# Antibody substitutions against a cold shock-like protein

The target was the cold shock-like protein from 16SrX.

Target sequence: MSEKETKHCTEKIKGVCRWFNKDKGFGFLQKLDSDSQDIFFHQTDIKCEGFRSLDEGEEVEFTLVQGEKGPQAIEIVRFTKQSIK

Starting antibody Fv, numbered sequentially along each chain: VH: QVQLVQSGAEVKKPGSSVKVSCKAFGGDFDLFIISWVRQAPGQGLEWMGRIIPIPDRTNYAQKFQGRVTLIADKSTNTAYMELSSLRSEDTAVYYCAGGEPFYPYMGFKIWGQGTMVTVSS VL: DIQMTQSPSSLSASVGDRVTITCRASQGIDFNLAWYQQKPEKAPKSLIYAADHLASGVPSRFSGSGSGTDFTLTISSLQPEDFATYYCQQTHSKRLTFGGGTKVEIK

The two are predicted to dock like this:
């Protein structure tokens, strides 16, 4: 059980931004197709060249880690369907 | 230290509504997630729902969907739980409870003292 | 909704006994489990979160373990003040649920 706390999940998880506060620099992601509670993220964990922000409804991929205060999302990358098509 | 203080006991008739208040002291109410839990006499704990005051989001237990309304009043640092169409089986102690700001996975570290609601003819 | 099954529903033990209470989830909840202690006519009190993290001020005789669906609360040496009802709670889903409780009686 302690091994899970020292290792990052190797798979990227798909999610949707539920809420982001640009002034306070944090928000919550909902795992896609999941009834789990929302997952905290900080703006510094958004991987992008410009704005480190997300809009409600924006789809992302992220790494889920187990922090001291519970699960947290890191290495957040926007998932753009336009890039795929 | 954060403290949750609830309104006093209430006696209600079937078919009416009740509104229980939960005032927060000593913390940043805007960051607090407030849940409501009830306990009928001699029974276990039953989660009813929660509210996040900013951005004013709620989640309800399926059993209570449509009968319970959760409200947050940021100007008074007070959360409210309103339960409508009361029945005798709604007789219970109602608790508000909260956890660390925006970390809902940590459970409820802080509990109000409870409010007894009695529904009788 | 995720069903939480606690066992036993009640138990009697002597001061100094090792007490074990179990909690089973109807589906995987990772480590997202909390334990509460409730004494008669009092609000519940947080004991453990994230399956095995002791809440502040909780004596070290309390411990939690488990992951996935099977979880355990252990009191290593039961004390008179541990007479209470204990509840588990999954904190995994948006619709949180409690176990049915385990009443611990001290003889």
């Amino acid at each position: 059980m302690s091994e899970k706390e020292t290792k990052h999940c190797t798979e990227k998880i798909k999610g949707v931004c539920r809420w982001f506060n640009k002034d306070k620099g944090f928000g919550f992601l909902q795992k896609l197709d999941s009834d789990s509670q929302d997952i905290f993220f900080h703006q510094t964990d958004i991987k992008c060249e410009g704005f480190r922000s997300l809009d409600e409804g924006e789809e992302v991929e992220f790494t889920l880690v187990q922090g001291e205060k519970g699960p947290q999302a890191i290495e957040i990358v926007r998932f753009t369907k336009q890039s795929i098509k | 230290q954060v403290q949750l203080v609830q309104s006093g006991a209430e006696v209600k008739k079937p078919g009416s509504s009740v509104k229980v208040s939960c005032k927060a002291f000593g913390g940043d109410f805007d960051l607090f997630i407030i849940s409501w839990v009830r306990q009928a006499p001699g029974q276990g704990l039953e989660w009813m729902g929660r509210i996040i005051p900013i951005p004013d989001r709620t989640n309800y237990a399926q059993k209570f969907q449509g009968r319970v309304t959760l409200i947050a009043d940021k100007s008074t640092n007070t959360a409210y739980m309103e339960l409508s169409s009361l029945r005798s089986e709604d007789t219970a102690v109602y608790y508000c409870a909260g956890g660390e700001p925006f970390y809902p996975y940590m459970g409820f570290k802080i509990w109000g003292q409870g409010t007894m609601v009695t529904v009788s003819s | 909704d995720i069903q939480m099954t606690q066992s036993p529903s009640s138990l009697s033990a002597s001061v100094g006994d090792r007490v074990t209470i179990t909690c089973r989830a109807s589906q995987g909840i990772d480590f997202n489990l909390a334990w509460y202690q409730q004494k008669p006519e009092k609000a519940p009190k947080s004991l453990i979160y994230a399956a095995d993290h002791l809440a502040s001020g909780v004596p070290s005789r309390f411990s939690g373990s488990g992951s996935g669906t099977d979880f355990t609360l252990t009191i290593s040496s039961l004390q008179p003040e541990d007479f209470a009802t204990y509840y588990c709670q999954q904190t995994h889903s948006k619709r949180l649920t409690f176990g049915g409780g385990t009443k611990v009686e001290i003889k």

All structures and binding effects here were model predictions, and experiments might show something different.

## The CDR3 loops and their neighbours

The first mutant, heavy p.Tyr105Phe, left predicted affinity about the same. In CDR-H3, the tyrosine had hydrogen-bonded to the backbone of target Gln37 and packed against target Gln37 and Pro71. Phenylalanine lost the bond but kept the packing and reached target Ile39, so the hydroxyl seemed dispensable. The starting design remained the running best.

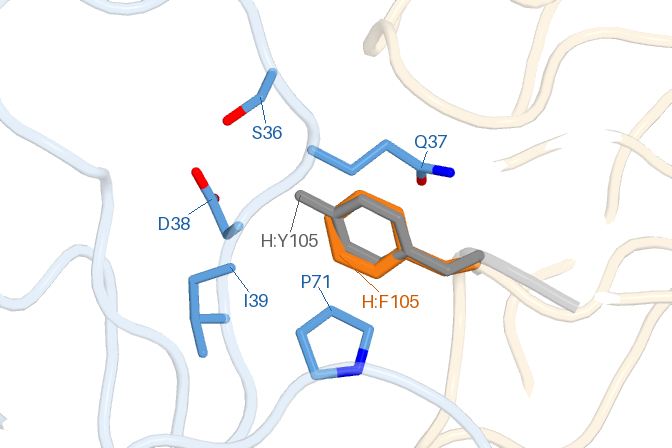
Heavy p.Tyr105Phe, with the old side chain gray, the new one orange, and target residues including Gln37, Ile39 and Pro71 blue. In every panel, a dashed line is a polar contact in that particular model; only those that persist from model to model count as bonds in the text.

Heavy p.Ile54Pro/light p.Lys94Ser was a far poorer predicted binder and could not be placed confidently on the target. Heavy Ile54, in CDR-H2, had only grazed target Trp19, while light Lys94, in CDR-L3, had shared a backbone hydrogen bond with target Asp35. Serine could in principle keep that bond, and proline might have distorted its loop, but neither substitution was tested alone.

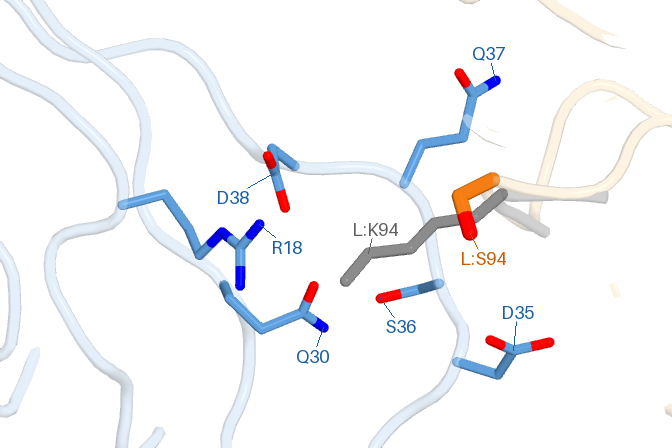
Light p.Lys94Ser, laid onto the earlier pose, near target Arg18, Asp35 and Gln37.

With light p.Thr91Ala, predicted affinity held steady. This CDR-L3 residue hydrogen-bonded to target Gln37 through its backbone both before and after, which probably explained why trimming the side chain mattered little.

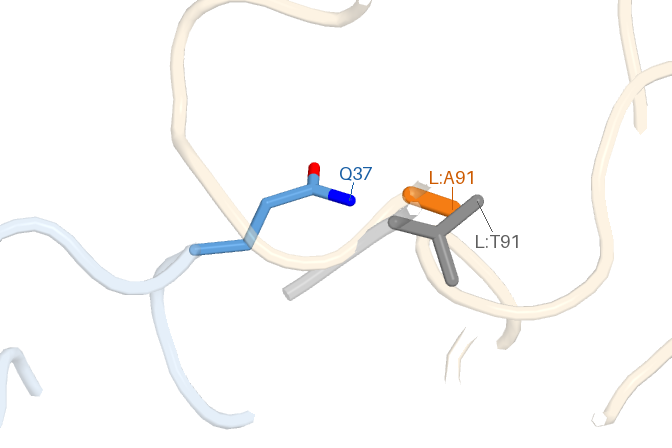
Light p.Thr91Ala beside target Gln37.

Predicted affinity fell with heavy p.Tyr103Arg/light p.Asn32Leu. Arginine kept the CDR-H3 tyrosine's contact with target Lys69 and added target Phe40. In CDR-L1, leucine reached target Pro71, where asparagine had made no lasting contact, and heavy Tyr105 also met target Asp38. These gains did not explain the decline, though placing a positive charge beside a lysine may have been costly.

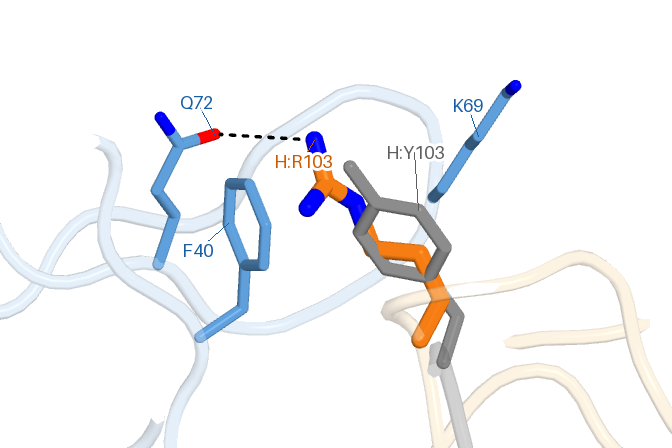
Heavy p.Tyr103Arg near target Phe40, Lys69 and Gln72.

Heavy p.Tyr103Ile/p.Tyr105Ile was expected to be a much weaker binder. The tyrosines had touched target Lys69, Gln37 and Pro71 between them, and the mutant yielded no reliable pose. Two bulky, branched side chains so close together may have disturbed CDR-H3, but the blame could not be divided.

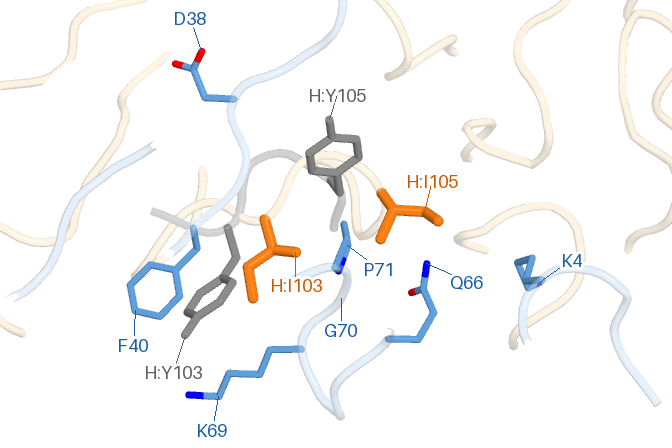
Heavy p.Tyr103Ile/p.Tyr105Ile with target residues including Phe40, Lys69 and Pro71.

Heavy p.Tyr103Thr made little difference to predicted affinity. Threonine still rested against target Lys69, suggesting that this contact needed no ring. Heavy Leu31 also picked up target Lys24, and light Lys94 met target Gln37. The starting design was still the running best.

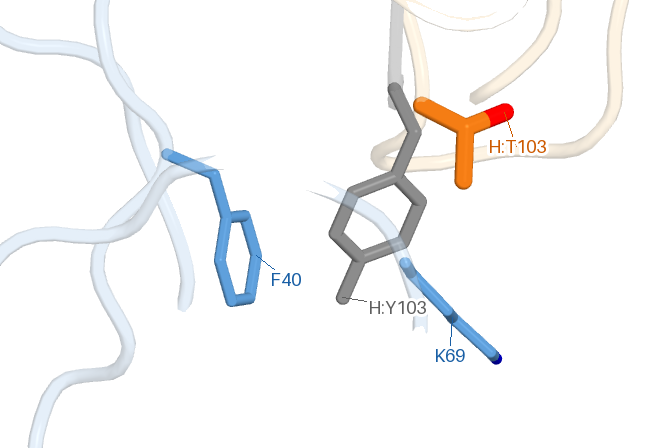
Heavy p.Tyr103Thr beside target Phe40 and Lys69.

## The heavy chain and the target's aromatic face

Predicted affinity rose with heavy p.Leu31Tyr/p.Ile52Lys, which became the running best. In CDR-H1, leucine had leaned on target Phe26; tyrosine instead packed against target Trp19 and Lys24 and hydrogen-bonded to target Asn21. In CDR-H2, isoleucine had made no persistent contact, whereas lysine formed a salt bridge with target Asp38. Heavy Arg57 lost its salt bridge to target Glu56. A ring with a polar tip and a complementary charge both plausibly suited this surface, but their contributions were not separated.

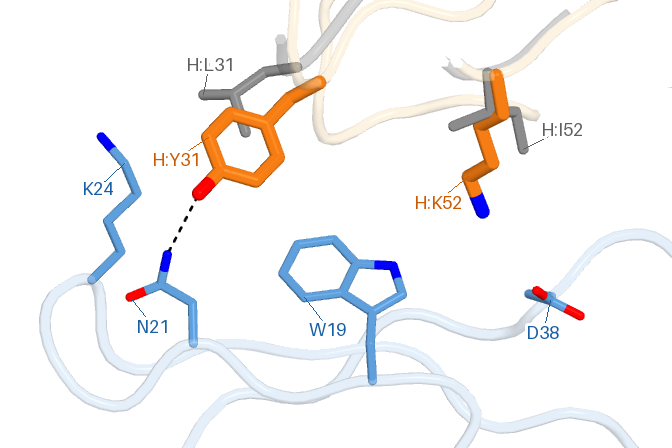
Heavy p.Leu31Tyr/p.Ile52Lys, with the old binder laid onto the new pose, near target Trp19, Asn21, Lys24 and Asp38.

Heavy p.Pro101Val was a better predicted binder and was carried forward too. The CDR-H3 proline had lacked a stable contact, and valine only brushed target Phe28. Heavy Ile54 now also packed against that ring, while heavy Tyr31 stopped packing against target Lys24. With so little direct contact, the benefit may have come from letting the loops settle differently once proline's backbone constraint was gone.

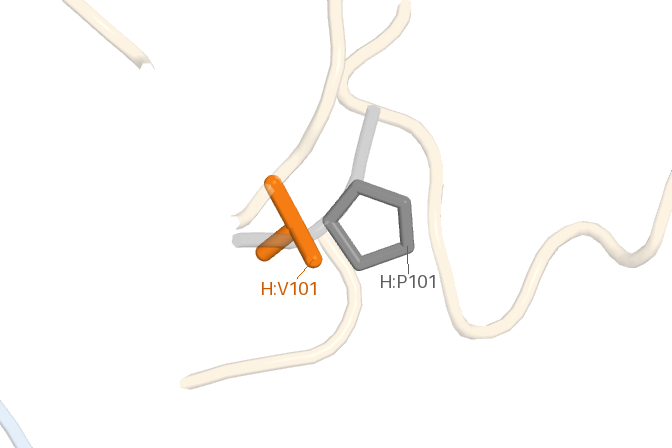
Heavy p.Pro101Val, with no target residue close enough to be drawn.

## Around the target's Asp35 to Asp38 loop

Heavy p.Ile54Phe/light p.Lys94Arg was a comparable predicted binder, and the running best stayed as it was. Phenylalanine covered target Trp19 and Phe28, as isoleucine had. The light-chain lysine had sat near the like-charged target Arg18; arginine hydrogen-bonded to the backbones of target Ser34, Asp35 and Ser36, and packed and formed a salt bridge with Asp35. The richer network brought no clear gain, perhaps because exposed polar groups must give up water to pair.

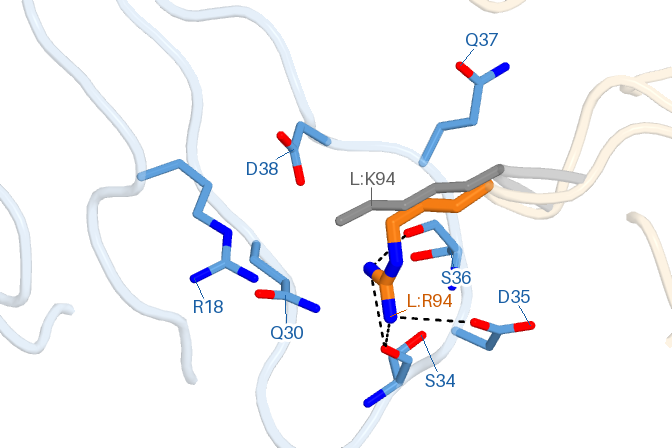
Light p.Lys94Arg near target Arg18, Ser34, Asp35 and Ser36.

Predicted affinity barely moved with heavy p.Tyr105Ser/light p.Phe31Asn, and the pair was not kept. Serine still touched target Gln37 but lost the hydrogen bond and target Pro71. In CDR-L1, phenylalanine had packed against target Lys7 and Gln66, whereas asparagine only skimmed Gln66. The pose shifted: heavy Tyr103 reached target Gly70 and Pro71, and heavy Pro104 traded its hydrogen bond to target Gln37 for packing, which may have offered some compensation. Heavy Met106 left target Lys69, and light His53 left target Glu68.

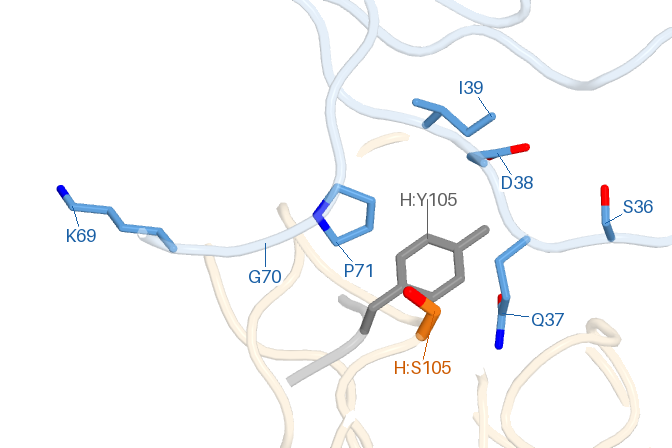
Heavy p.Tyr105Ser near target Gln37, Ile39 and Pro71.

Heavy p.Arg57Glu/light p.His92Gln was expected to be a stronger binder and took over as the running best. The CDR-H2 arginine no longer had a steady partner, and glutamate landed near target Asp38, a like charge. In CDR-L3, glutamine kept histidine's backbone hydrogen bond with target Gln37 but lost its packing against target Ser36. Heavy Pro55 gained contact with target Asp38. These contacts did not readily explain the improvement, and neither substitution could be credited alone.

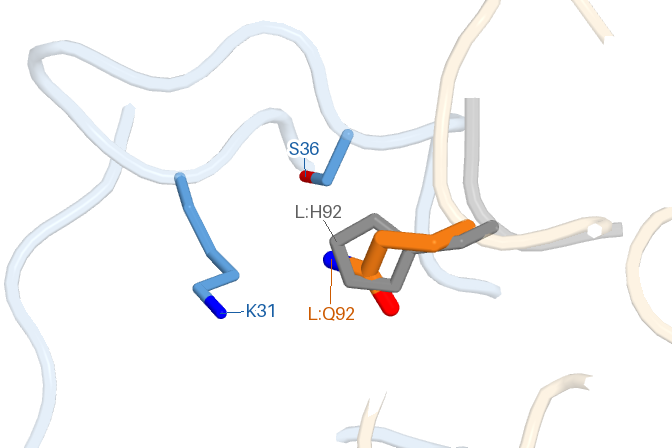
Light p.His92Gln beside target Lys31 and Ser36.

## CDR-H2 and CDR-H3, from target Trp19 to Lys69

Heavy p.Pro55Met/p.Tyr103Ser left predicted affinity level with the running best. The CDR-H2 proline had packed against target Arg18, Trp19, Phe28 and Asp38; methionine kept only the aromatic partners, and serine still met target Lys69. Heavy Ile54 moved from target Phe28 to Lys24 and Phe26, and heavy Glu100 formed a salt bridge with target Lys69. Gains and losses apparently balanced.

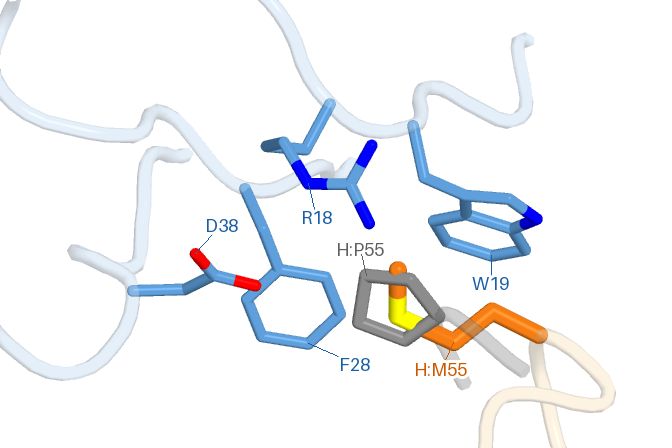
Heavy p.Pro55Met near target Arg18, Trp19, Phe28 and Asp38.

Heavy p.Tyr103Ser/p.Met106Ser was neither a better nor a poorer predicted binder. Both original CDR-H3 side chains had lain against target Lys69. Heavy Ser103 maintained contact while heavy Ser106 hardly reached it, suggesting that burying this flexible lysine was worth little.

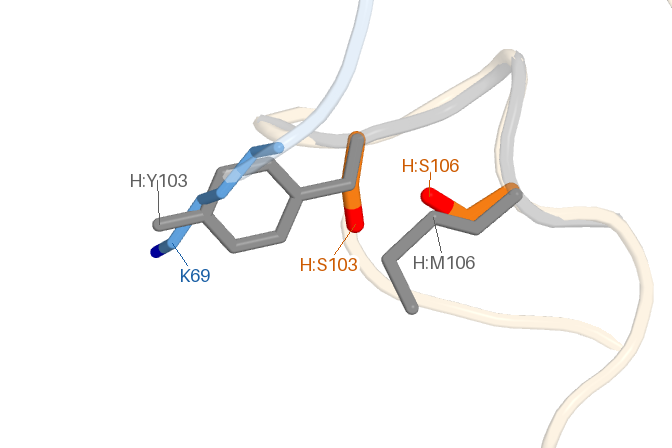
Heavy p.Tyr103Ser/p.Met106Ser beside target Lys69.

On its own, heavy p.Tyr103Ser also left predicted affinity essentially unchanged. Serine touched target Lys69 as tyrosine had, echoing the threonine mutant: a small polar side chain seemed sufficient here.

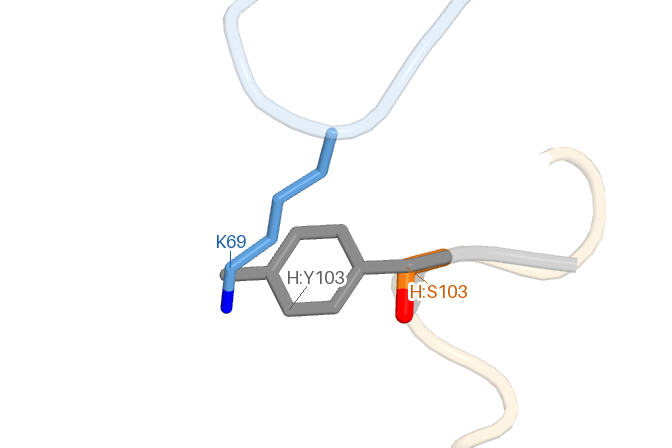
Heavy p.Tyr103Ser beside target Lys69.

Heavy p.Pro55Met/p.Gly99Thr was expected to bind about as well as the running best. Methionine kept target Arg18, Trp19 and Phe28 but lost Asp38, and neither residue at CDR-H3 position 99 made lasting contact. Heavy Tyr31 and Ile54 reached target Phe26, while heavy Lys52 replaced Ile54 against target Phe28. The aromatic face seemed to accept several packing arrangements.

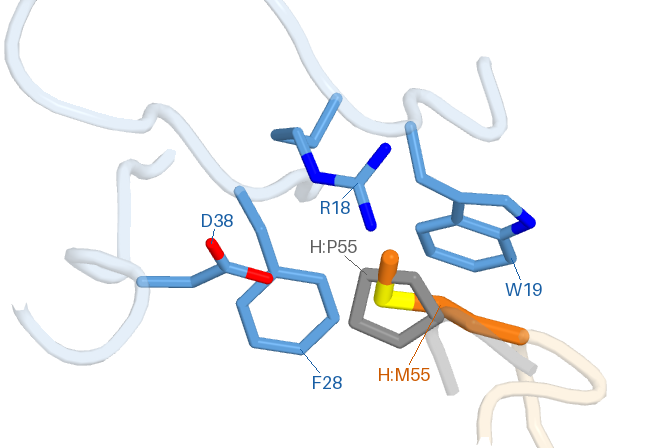
Heavy p.Pro55Met, from the p.Pro55Met/p.Gly99Thr mutant, near target Arg18, Trp19, Phe28 and Asp38.

With heavy p.Pro55Met/p.Tyr105Thr, predicted affinity again stayed about level. Methionine lost target Asp38, and threonine retained only the packing against target Gln37. Heavy Tyr31 and Pro104 lost hydrogen bonds to target Lys24 and Gln37, respectively. Heavy Ile54 exchanged target Phe28 for Lys24 and Phe26, and heavy Tyr31 also met Phe26, possibly offsetting those losses. Since threonine branches near the backbone as isoleucine does, branching at heavy position 105 alone was unlikely to explain the double-isoleucine result.

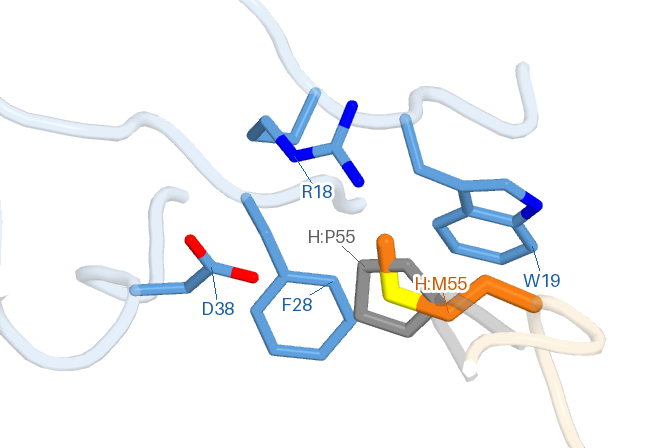
Heavy p.Pro55Met, from the p.Pro55Met/p.Tyr105Thr mutant, near target Arg18, Trp19, Phe28 and Asp38.

## The whole interface

The best design overall carried heavy p.Leu31Tyr/p.Ile52Lys/p.Arg57Glu/p.Pro101Val and light p.His92Gln. It was a far better predicted binder than the starting design, although its modelled interface was only moderately confident.

Final sequence: VH: QVQLVQSGAEVKKPGSSVKVSCKAFGGDFDYFIISWVRQAPGQGLEWMGRIKPIPDETNYAQKFQGRVTLIADKSTNTAYMELSSLRSEDTAVYYCAGGEVFYPYMGFKIWGQGTMVTVSS VL: DIQMTQSPSSLSASVGDRVTITCRASQGIDFNLAWYQQKPEKAPKSLIYAADHLASGVPSRFSGSGSGTDFTLTISSLQPEDFATYYCQQTQSKRLTFGGGTKVEIK

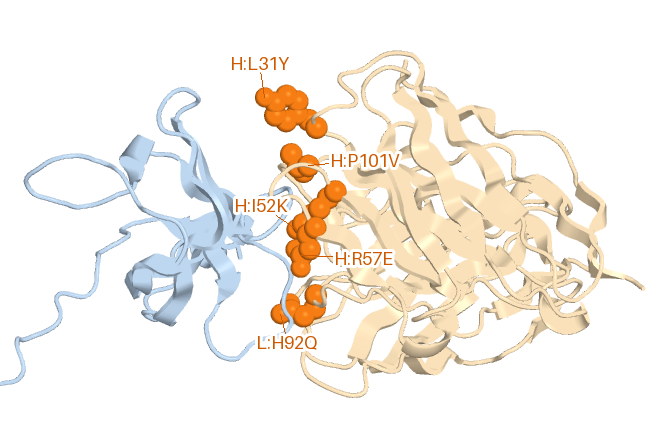
The final complex, with the target pale blue, the binder pale orange, and side chains that differ from the start as orange spheres.

The predictions favored nonpolar cover for target Trp19, Phe26, Phe28 and Phe40, supplied by heavy Ile54, Pro55, Val101 and Phe102. Valine in place of proline at heavy 101 was the only gain traced to a single substitution. At the polar edge, they favored heavy Tyr31, which ended up hydrogen-bonded to target Lys24, together with a positive heavy Lys52 facing target Asp38. Heavy Glu57 and light Gln92 were likewise favored as a pair, for unclear reasons.

Target Gln37 was the hub for hydrogen bonds, involving heavy Arg50 and Tyr105 and the backbones of heavy Pro104 and light Thr91 and Gln92. The backbone of light Lys94 held target Asp35. Loop shape probably mattered more here than side-chain identity, since light 91 accepted alanine and heavy 105 accepted phenylalanine or, in paired mutants, serine or threonine. Against target Lys69, small polar residues served about as well as large ones.

The combinations to avoid, by these predictions, were heavy Pro54 with light Ser94, isoleucines at both heavy 103 and 105, and, less severely, heavy Arg103 with light Leu32. Extra contacts alone were an unreliable guide to predicted affinity.